Client: The site on this target is centered on an arginine, exposed midway along a helix, that offers a binder both a positive charge and a long chain to lie against. The target is the HigA2-like helix-turn-helix domain-containing protein from Halomonas tianxiuensis, and the binder is a 90-residue minibinder. Structures and binding effects alike are computed here, not measured.
Target sequence: MENHEYGTTHFQRGTSRPPRSCPDLDVRDLEKRTRLMRIVTRLIAVSDLGCREIARRAGLPAQKISDLLAGRLEHLSLDELRLVYHTIDPEGALNY
Starting binder: PSKEELLEALERIGMSYDLREALRLVEEFKKFMEEAGRPSRDADDFRRAAEEVIRNGGGERAVKRAMKKLIRFVAEAEEFLEAEEEAAAQ

Computed backbone of the complex, before any changes:
């Protein structure tokens, strides 16, 4: 379904200012992924879990965890980063 | 300092494990959240864990526990700022 509200021009509530465009949504997504990647990397460092164990628990290929630790942000979506966050900190508030 | 500056500083602190500075920044940011009606359990948990480490010298496990609470608080603080920005944009 389809509405490119995310990918094109606007939210329904945009009125007197330009709607957020695809570049704005892309920038906001990039900012969220960048920040969550930093948070998750720090959580991994304090968790004593290895890369393979994190991948197994998250249900992701081990390459995704390697990409995360190498900082290759373009290889991880926001949903994948949220999944890793919830995997290593299930008690945390996962409204990120 | 602004909420955004405090959050940026908190993110840098996680790289250095400077619990005393992190504690000061968390307590300042927490006040903004409390003024908006959003008390933070993670901020309180971090304060207690960090004070224990500072007072007792803390082993690696105690420092890691305090850092986990800090990391949770930083995530919560970012959500708080995003919610405020979206409300202000409307």
């Amino acid at each position: 379904m389809e509405n490119h509200e995310y990918g094109t021009t606007h939210f329904q509530r945009g009125t007197s200012r330009p709607p957020r465009s695809c570049p704005d949504l892309d920038v906001r997504d990039l900012e969220k992924r960048t920040r969550l990647m930093r948070i998750v990397t720090r959580l991994i460092a304090v968790s004593d879990l290895g890369c393979r164990e994190i991948a197994r628990r998250a249900g992701l290929p081990a390459q995704k965890i390697s990409d995360l630790l190498a900082g290759r942000l373009e290889h991880l979506s926001l949903d994948e980063l949220r999944l890793v966050y919830h995997t290593i900190d299930p008690e945390g508030a996962l409204n990120y | 300092p602004s909420k955004e500056e405090l959050l940026e500083a908190l993110e840098r602190i996680g790289m250095s494990y400077d619990l005393r500075e992190a504690l000061r920044l968390v307590e300042e940011f927490k006040k903004f959240m409390e003024e908006a009606g959003r008390p933070s359990r993670d901020a309180d948990d971090f304060r207690r864990a960090a004070e224990e480490v500072i007072r007792n010298g803390g082993g690696e496990r105690a420092v890691k526990r305090a850092m986990k609470k800090l990391i949770r608080f930083v995530a919560e603080a970012e959500e708080f700022l995003e919610a405020e920005e979206e409300a202000a944009a409307q």

Consultant: That arginine is the target's R35. R38 and R42 follow on the same helix, with I39 and L43 among them, and acidic D48 and D89 lie in loops nearby. In the starting model, the binder's helix 4 does most of the work: E78 pairs with R35, R72 with D89, and K64 with D48, while I71 rests on R42 and L43. From helix 1, E11 makes a backbone hydrogen bond to R42.

Client: Trial 1 combines L10S on helix 1 with E79D on helix 4. L10 only grazes the target's R42, and E79 lies against its Y96. What happens?

Consultant: Predicted binding is about the same, so the incumbent stays. S10 still just grazes R42, while D79 forms a salt bridge with R35 and a hydrogen bond to Y96. Aspartate keeps the negative charge, which probably helps it fit beside an arginine.

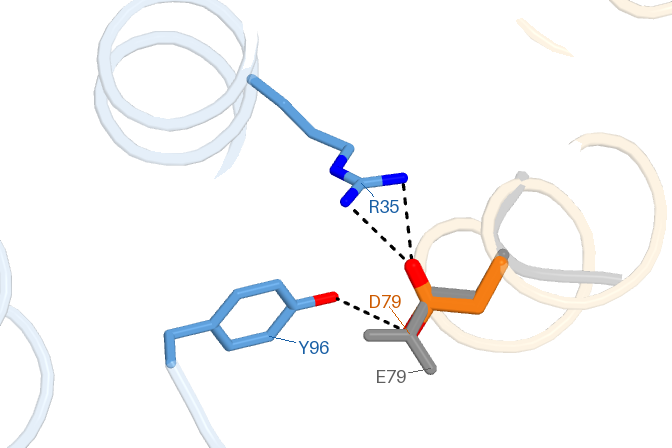
Close-up of E79D near the target's R35 and Y96, with the old side chain gray, the new one orange, the target's residues blue, and the old binder laid onto the new pose. The close-ups each come from a single predicted structure, whose polar contacts are dashed; the text follows the consensus of the predictions, so the two can differ.

Client: Trial 2 pairs two helix 4 mutations, R72N and E82Y. R72 has its salt bridge with the target's D89, and E82 has no lasting contact. Where does the pair rank?

Consultant: Level with the incumbent, which is kept. N72 hydrogen-bonds to D89, and Y82 reaches R28 with a hydrogen bond and packing. A polar side chain can still satisfy D89 without a full charge, which may be why little is lost in the prediction.

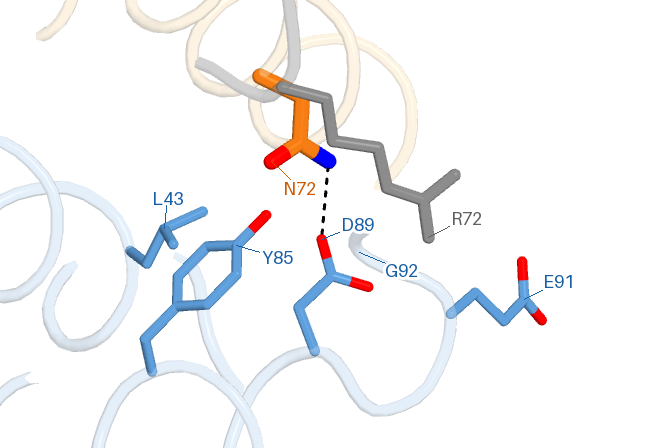
Close-up of R72N with the target's L43, Y85, D89, E91 and G92.

Client: Trial 3 puts R72F together with K68N, one helical turn apart. R72 pairs with D89, and K68 has slight contact with the target's L43, I88 and D89.

Consultant: The double mutant is predicted to impair binding, and the incumbent holds. The model doesn't place the variant reliably, so its new contacts can't be read. Phenylalanine can't form a salt bridge with D89, a likely cost, but K68N changes too and neither mutation is isolated.

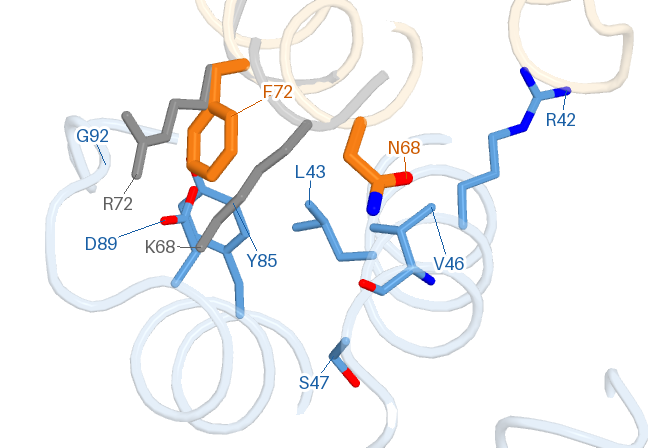
Close-up of R72F and K68N near the target's R42, L43, V46, S47, Y85, D89 and G92, with the variant laid onto the earlier design's pose.

Client: Trial 4 makes K68E and E78D. K68 has those same slight contacts, while E78 packs against the target's R35, forms a salt bridge with it, and hydrogen-bonds to Y96.

Consultant: It ranks lower in the predictions, so nothing is carried forward. Again the pose is too uncertain to give new contacts. K68E sets a negative charge near the target's D89, where repulsion is plausible; the shorter acid at 78 may also matter.

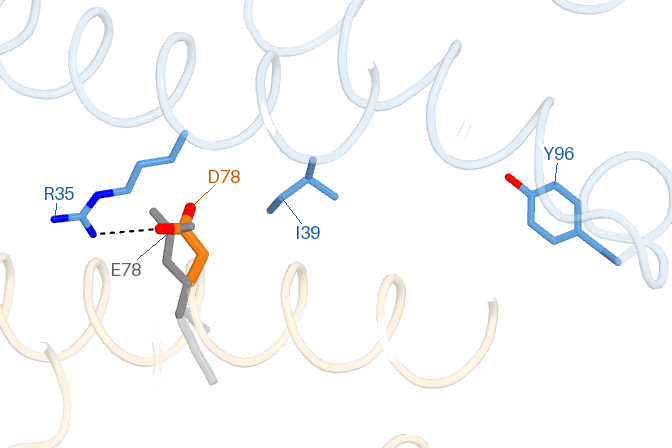
Close-up of E78D with the target's R35, I39 and Y96.

Client: Trial 5 keeps K68E but joins it to M67H. M67 makes only light contact with the target's V46.

Consultant: This pair, too, is predicted to impair binding, and the incumbent remains. No dependable contacts can be listed for H67 or E68. The acid near D89 is a suspect once more, though histidine is also more polar than methionine beside a valine.

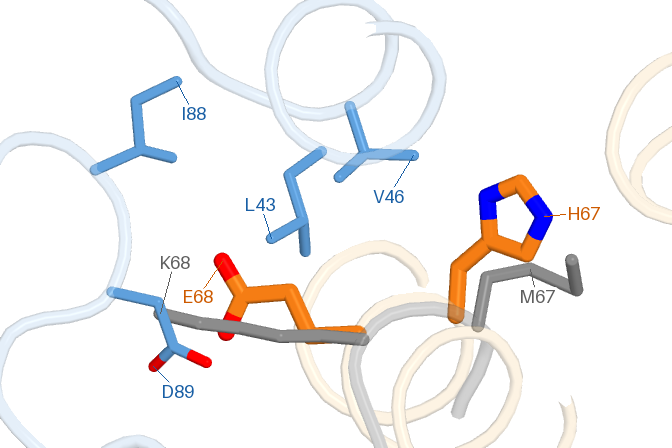
Close-up of K68E and M67H with the target's L43, V46, I88 and D89.

Client: Trial 6 is V74D with E79N, both on helix 4. V74 has no lasting target contact, and E79 lies against Y96.

Consultant: The variant ranks below the incumbent, which stays in place, and its predicted placement is unreliable. Since V74 touches nothing steadily, the contacts don't explain the drop. One possibility is that E79N removes a negative charge from an arginine-rich neighborhood.

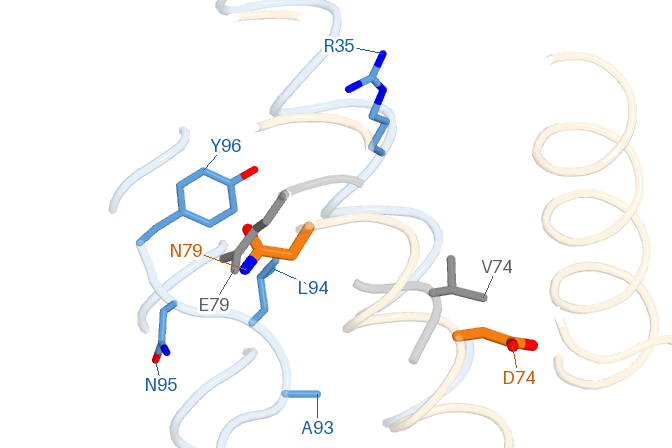
Close-up of E79N and V74D with the target's R35, A93, L94, N95 and Y96.

Client: Trial 7 brings back E82Y, now with I71H. I71 rests on the target's R42 and L43; E82 has no lasting contact.

Consultant: Binding is predicted to be impaired, and the incumbent is unchanged. The contacts of H71 and Y82 can't be trusted. Because E82Y also appears in trial 2, which ranks level, I71H is the likelier problem: histidine is a more polar partner for L43. That comparison is suggestive, not an isolated test.

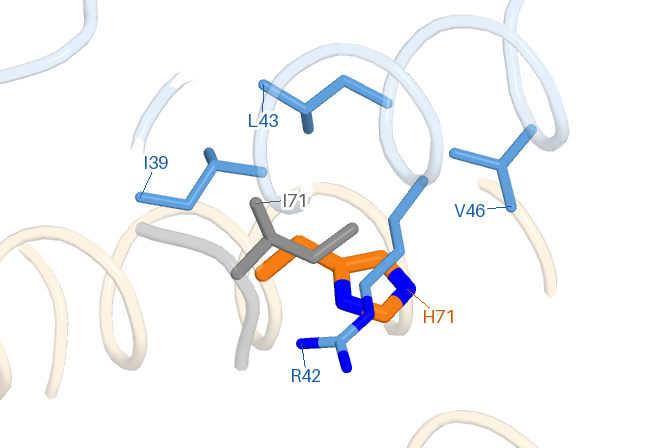
Close-up of I71H with the target's I39, R42, L43 and V46.

Client: Trial 8 enlarges a small residue with A75F and reverses a charge with E79K. Both A75 and E79 lie against the target's Y96.

Consultant: The prediction shows no real difference, and the incumbent stays. F75 spreads over L36, I39, Y85 and Y96, K79 still lies against Y96, and the binder's I71 gains contact with I39. The ring suits this greasy, aromatic patch, but any benefit may be offset by a positive charge in a region rich in arginine.

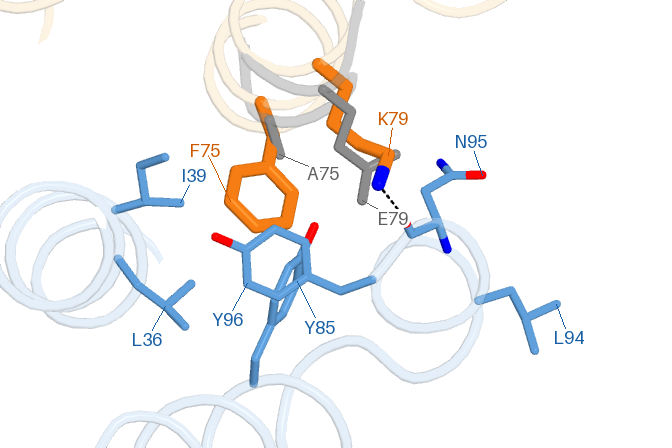
Close-up of A75F and E79K with the target's L36, I39, Y85, L94, N95 and Y96.

Client: Trial 9 moves to the binder's C-terminal end: E86R on helix 4 and Q90M in the tail. Neither old residue has a lasting target contact.

Consultant: Predicted binding hardly moves, so the incumbent is retained. R86 ends up near the target's R28, like charge facing like charge, and M90 still touches nothing steadily. The repulsion is unfavorable in principle, but may be too peripheral to matter much.

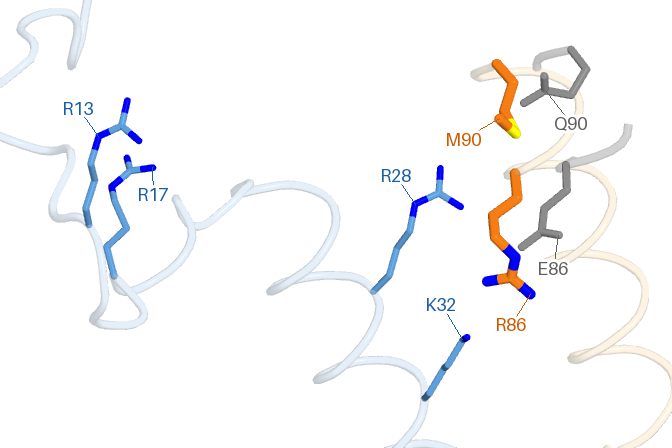
Close-up of E86R and Q90M with the target's R13, R17, R28 and K32.

Client: Trial 10 is E11S on helix 1 with E82L on helix 4. E11 hydrogen-bonds to R42 through its backbone, and E82 has no lasting contact.

Consultant: The pair ranks about equal to the incumbent, which is not replaced. S11 merely grazes R42. L82 now packs against R35, but E78 loses its salt bridge with that same arginine. A gain in packing traded for a lost charge pair would fit the level prediction.

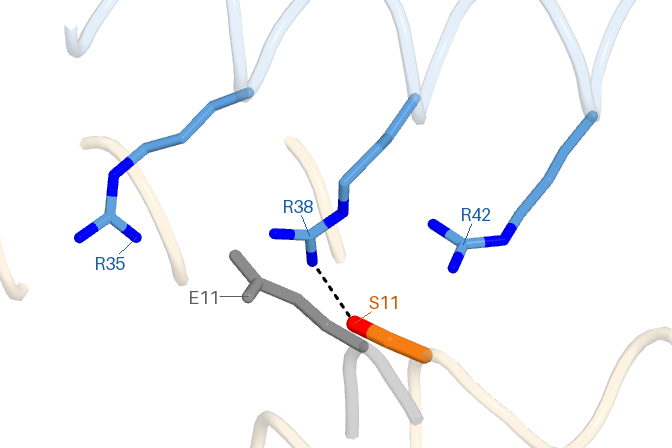
Close-up of E11S with the target's R35, R38 and R42.

Client: Trial 11 combines R72I and E78P. R72 holds D89 by a salt bridge; E78 holds R35 by packing and a salt bridge, and also hydrogen-bonds to Y96.

Consultant: It is predicted to impair binding, leaving the incumbent as it was, and the variant has no trustworthy pose. Both replacements are uncharged, so neither can keep its salt bridge. Proline within a helix can also disturb the backbone, so the blame can't be divided.

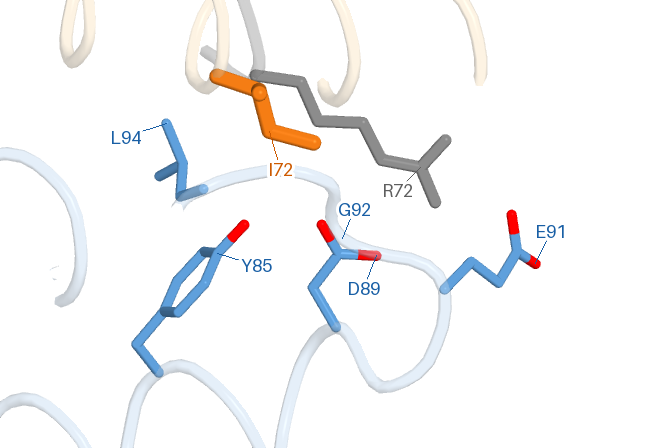
Close-up of R72I with the target's Y85, D89, E91, G92 and L94.

Client: Trial 12 swaps character at two positions, with E11L on helix 1 and I71D on helix 4. E11 makes its backbone hydrogen bond to R42, and I71 packs against R42 and L43.

Consultant: The swap ranks lower in the predictions, and the incumbent survives. The new contacts are unresolved. An aspartate at 71 could attract R42 but is a poor match for L43, a plausible cause that E11L keeps from being certain.

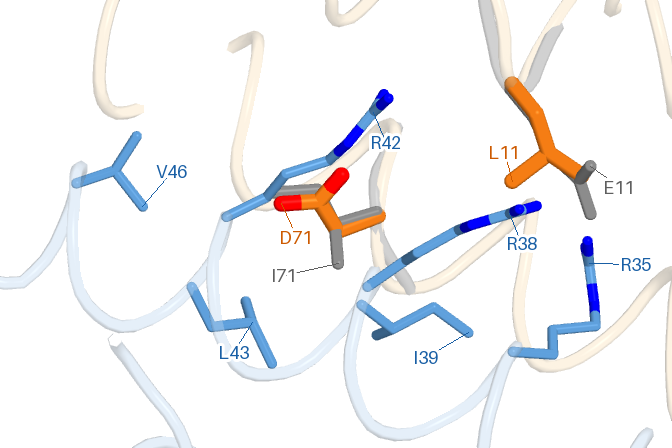
Close-up of I71D and E11L near the target's R35, R38, I39, R42, L43 and V46, with the variant laid onto the earlier design's pose.

Client: Trial 13 removes two lysines with K64S and K68Q. K64 lies against the target's V46 and forms a salt bridge with D48; K68 has its slight contacts with L43, I88 and D89.

Consultant: Removing them is predicted to impair binding, so the incumbent keeps both. The variant's pose is not dependable. Losing two positive charges close to D48 and D89 is a reasonable explanation, with K64 giving up the clearer contact.

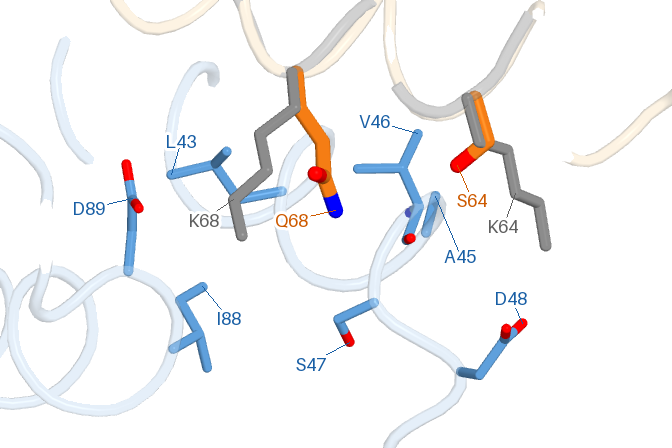
Close-up of K64S and K68Q near the target's L43, A45, V46, S47, D48, I88 and D89, with the variant laid onto the earlier design's pose.

Client: Trial 14 introduces two tryptophans, L7W on helix 1 and I71W on helix 4. L7 has no lasting target contact; I71 has R42 and L43.

Consultant: The result is a near tie, and the incumbent stays. The pose shifts. W7 packs on R35, W71 keeps R42 and L43, and V74 and E82 reach I39 and K32. G14 adds a backbone hydrogen bond to R42, but E78 loses its salt bridge with R35. That loss may cancel the added packing.

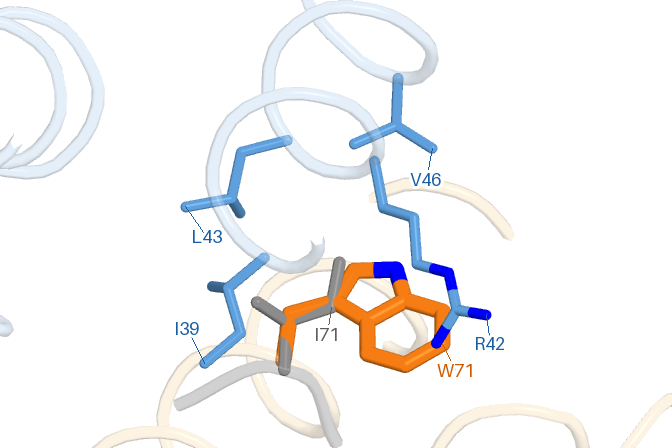
Close-up of I71W with the target's I39, R42, L43 and V46.

Client: Trial 15 tries A75F again, now with K3F near the start of helix 1. K3 has no lasting contact, and A75 lies against Y96.

Consultant: This pair is predicted to improve binding by a wide margin and becomes the incumbent. The pose shifts: F75 packs among L36, I39, Y85 and H86, and F3 lies against R35. Binder E4 now pairs with R38, and L7 reaches R38 and I39. Two aromatic rings covering nonpolar and arginine surface probably help, though the gain belongs to the pair.

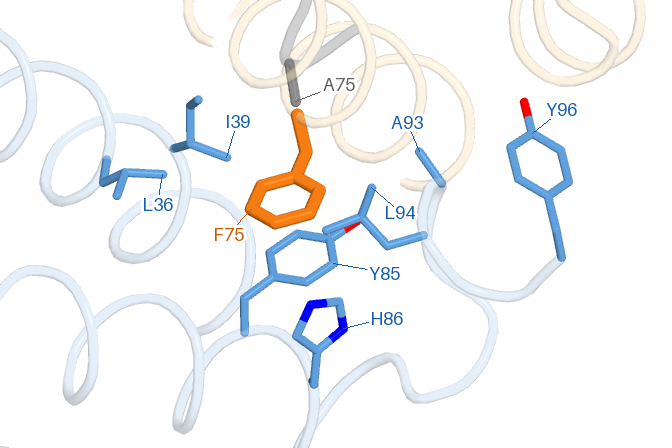
Close-up of A75F with the target's L36, I39, Y85, H86, A93, L94 and Y96.

Client: Trial 16 starts from that new incumbent with V74K and E79D. V74 now packs on the target's I39, and E79 forms a salt bridge with R82.

Consultant: Predicted binding falls sharply, and the mutations are dropped. The model gives no reliable placement. A lysine is a poor replacement for valine against I39, and it adds positive charge near arginines. E79D, level in trial 1 in a different background, can't be cleared here.

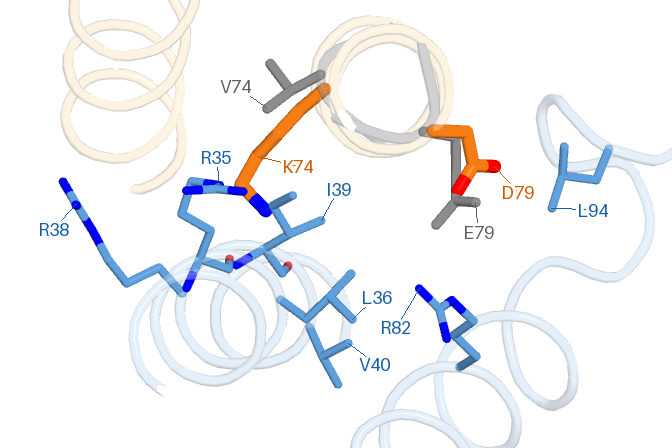
Close-up of V74K and E79D near the target's R35, L36, R38, I39, V40, R82 and L94, with the variant laid onto the earlier design's pose.

Client: Trial 17 makes L7M and K68R. L7 lies against the target's R35, R38 and I39, and K68 now packs on V46.

Consultant: The variant ranks lower than the incumbent in the predictions and is set aside. M7 keeps R38 and I39 but loses R35, while R68 gains a side-chain hydrogen bond to the backbone of I88. The lost packing at R35 may outweigh that gain, but the two effects aren't separated.

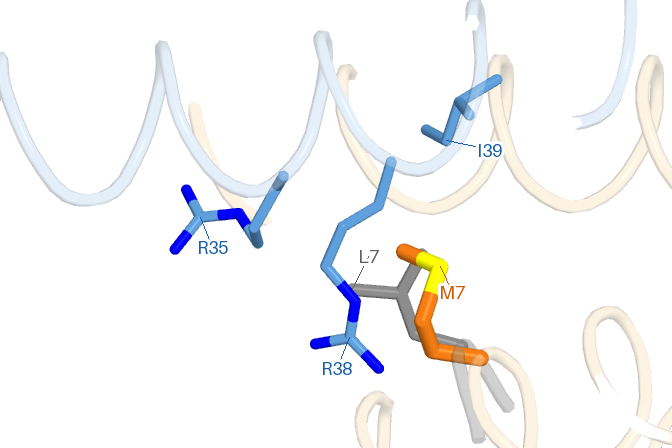
Close-up of L7M with the target's R35, R38 and I39.

Client: Trial 18 reverts one position with F75A and adds E4A. F75 packs on L36, I39, Y85 and H86; E4 has its salt bridge with R38.

Consultant: The variant is predicted to bind far worse, so both residues stay. The pose shifts, A75 reaches only I39, and A4 touches nothing steadily. F3 and L7 also lose R35, and L7 loses R38. New polar contacts appear from K68 to D89, E79 to Y96 and E82 to R35, but apparently don't compensate for the lost ring and charge pair.

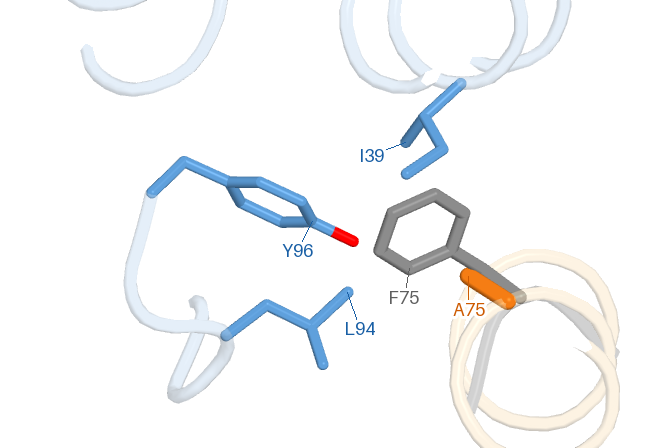
Close-up of F75A with the target's I39, L94 and Y96, with the old binder laid onto the new pose.

Client: Trial 19 returns to K68R, this time with M33P on helix 2. K68 packs on V46, and M33 has no lasting target contact.

Consultant: The pair is predicted to improve binding, a plain gain, and it replaces the incumbent. R68 hydrogen-bonds to the backbone of I88, and the binder's Y17 now packs on V46 as M67 leaves it. The new hydrogen bond may contribute, but it also appears in trial 17, which ranks lower. P33 touches nothing steadily, so the contacts don't explain its share.

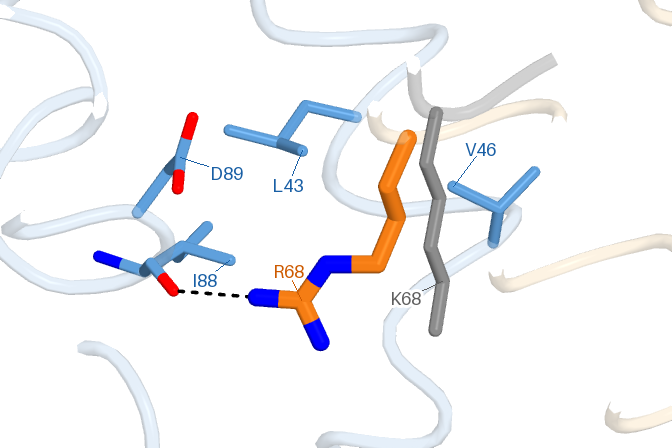
Close-up of K68R with the target's L43, V46, I88 and D89.

Client: Which design stands at the end, and how does it compare with the start?

Consultant: The trial 19 design is the overall best, carrying K3F, M33P, K68R and A75F. It ranks far higher than the start in the predictions, with a confidently modelled interface. Whether it really binds is unknown.
Final binder: PSFEELLEALERIGMSYDLREALRLVEEFKKFPEEAGRPSRDADDFRRAAEEVIRNGGGERAVKRAMRKLIRFVFEAEEFLEAEEEAAAQ

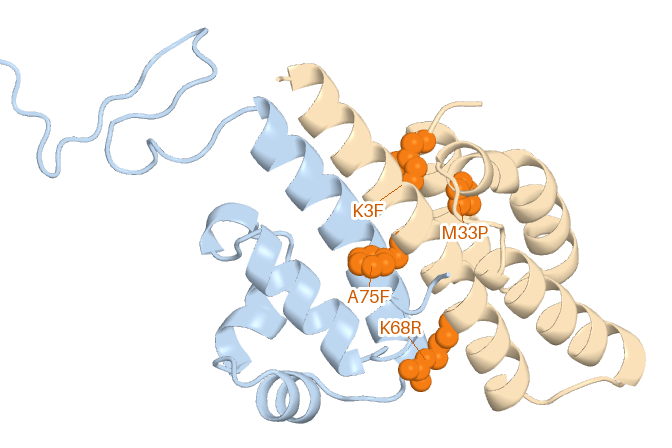
The whole final complex, with the target pale blue, the binder pale orange, and the side chains that differ from the start as orange spheres.

Client: What, then, does this target want from a binder?

Consultant: The predictions favor a greasy center with charges matched around it. At position 75, a large aromatic suits the pocket of L36, Y85 and H86. A75F ranks level in one pairing and far higher in another, and its reversal alongside E4A ranks far lower, so the support is strong but never isolated.

Position 71 favors a nonpolar side chain against R42 and L43: tryptophan is tolerated, while the variants with histidine or aspartate rank lower. Position 74 favors keeping valine near I39, since both charged replacements sit in lower-ranked pairs. On helix 1, F3 and L7 cover R35, and L7 also reaches R38 and I39.

Around that center, acids suit the target's basic residues. E78 pairs with R35, E4 with R38, and E79 with R82, although 79 tolerates some change in the starting background. Basic or polar side chains suit the acidic side: K64 for D48, and R72 for D89, where asparagine also holds level but the variants with phenylalanine or isoleucine rank lower. At 68, asparagine, glutamine and glutamate all appear in weaker variants. Arginine appears in one weaker and one better pair, so it is promising, not proven.

What to avoid, on these predictions, is an acid near D89, a polar or charged residue against I39 or L43, and the loss of the charge partners for R35, D48 or D89. Most mutations are tested in pairs, so single changes at 75, 68 and 33 would be the most informative next comparisons.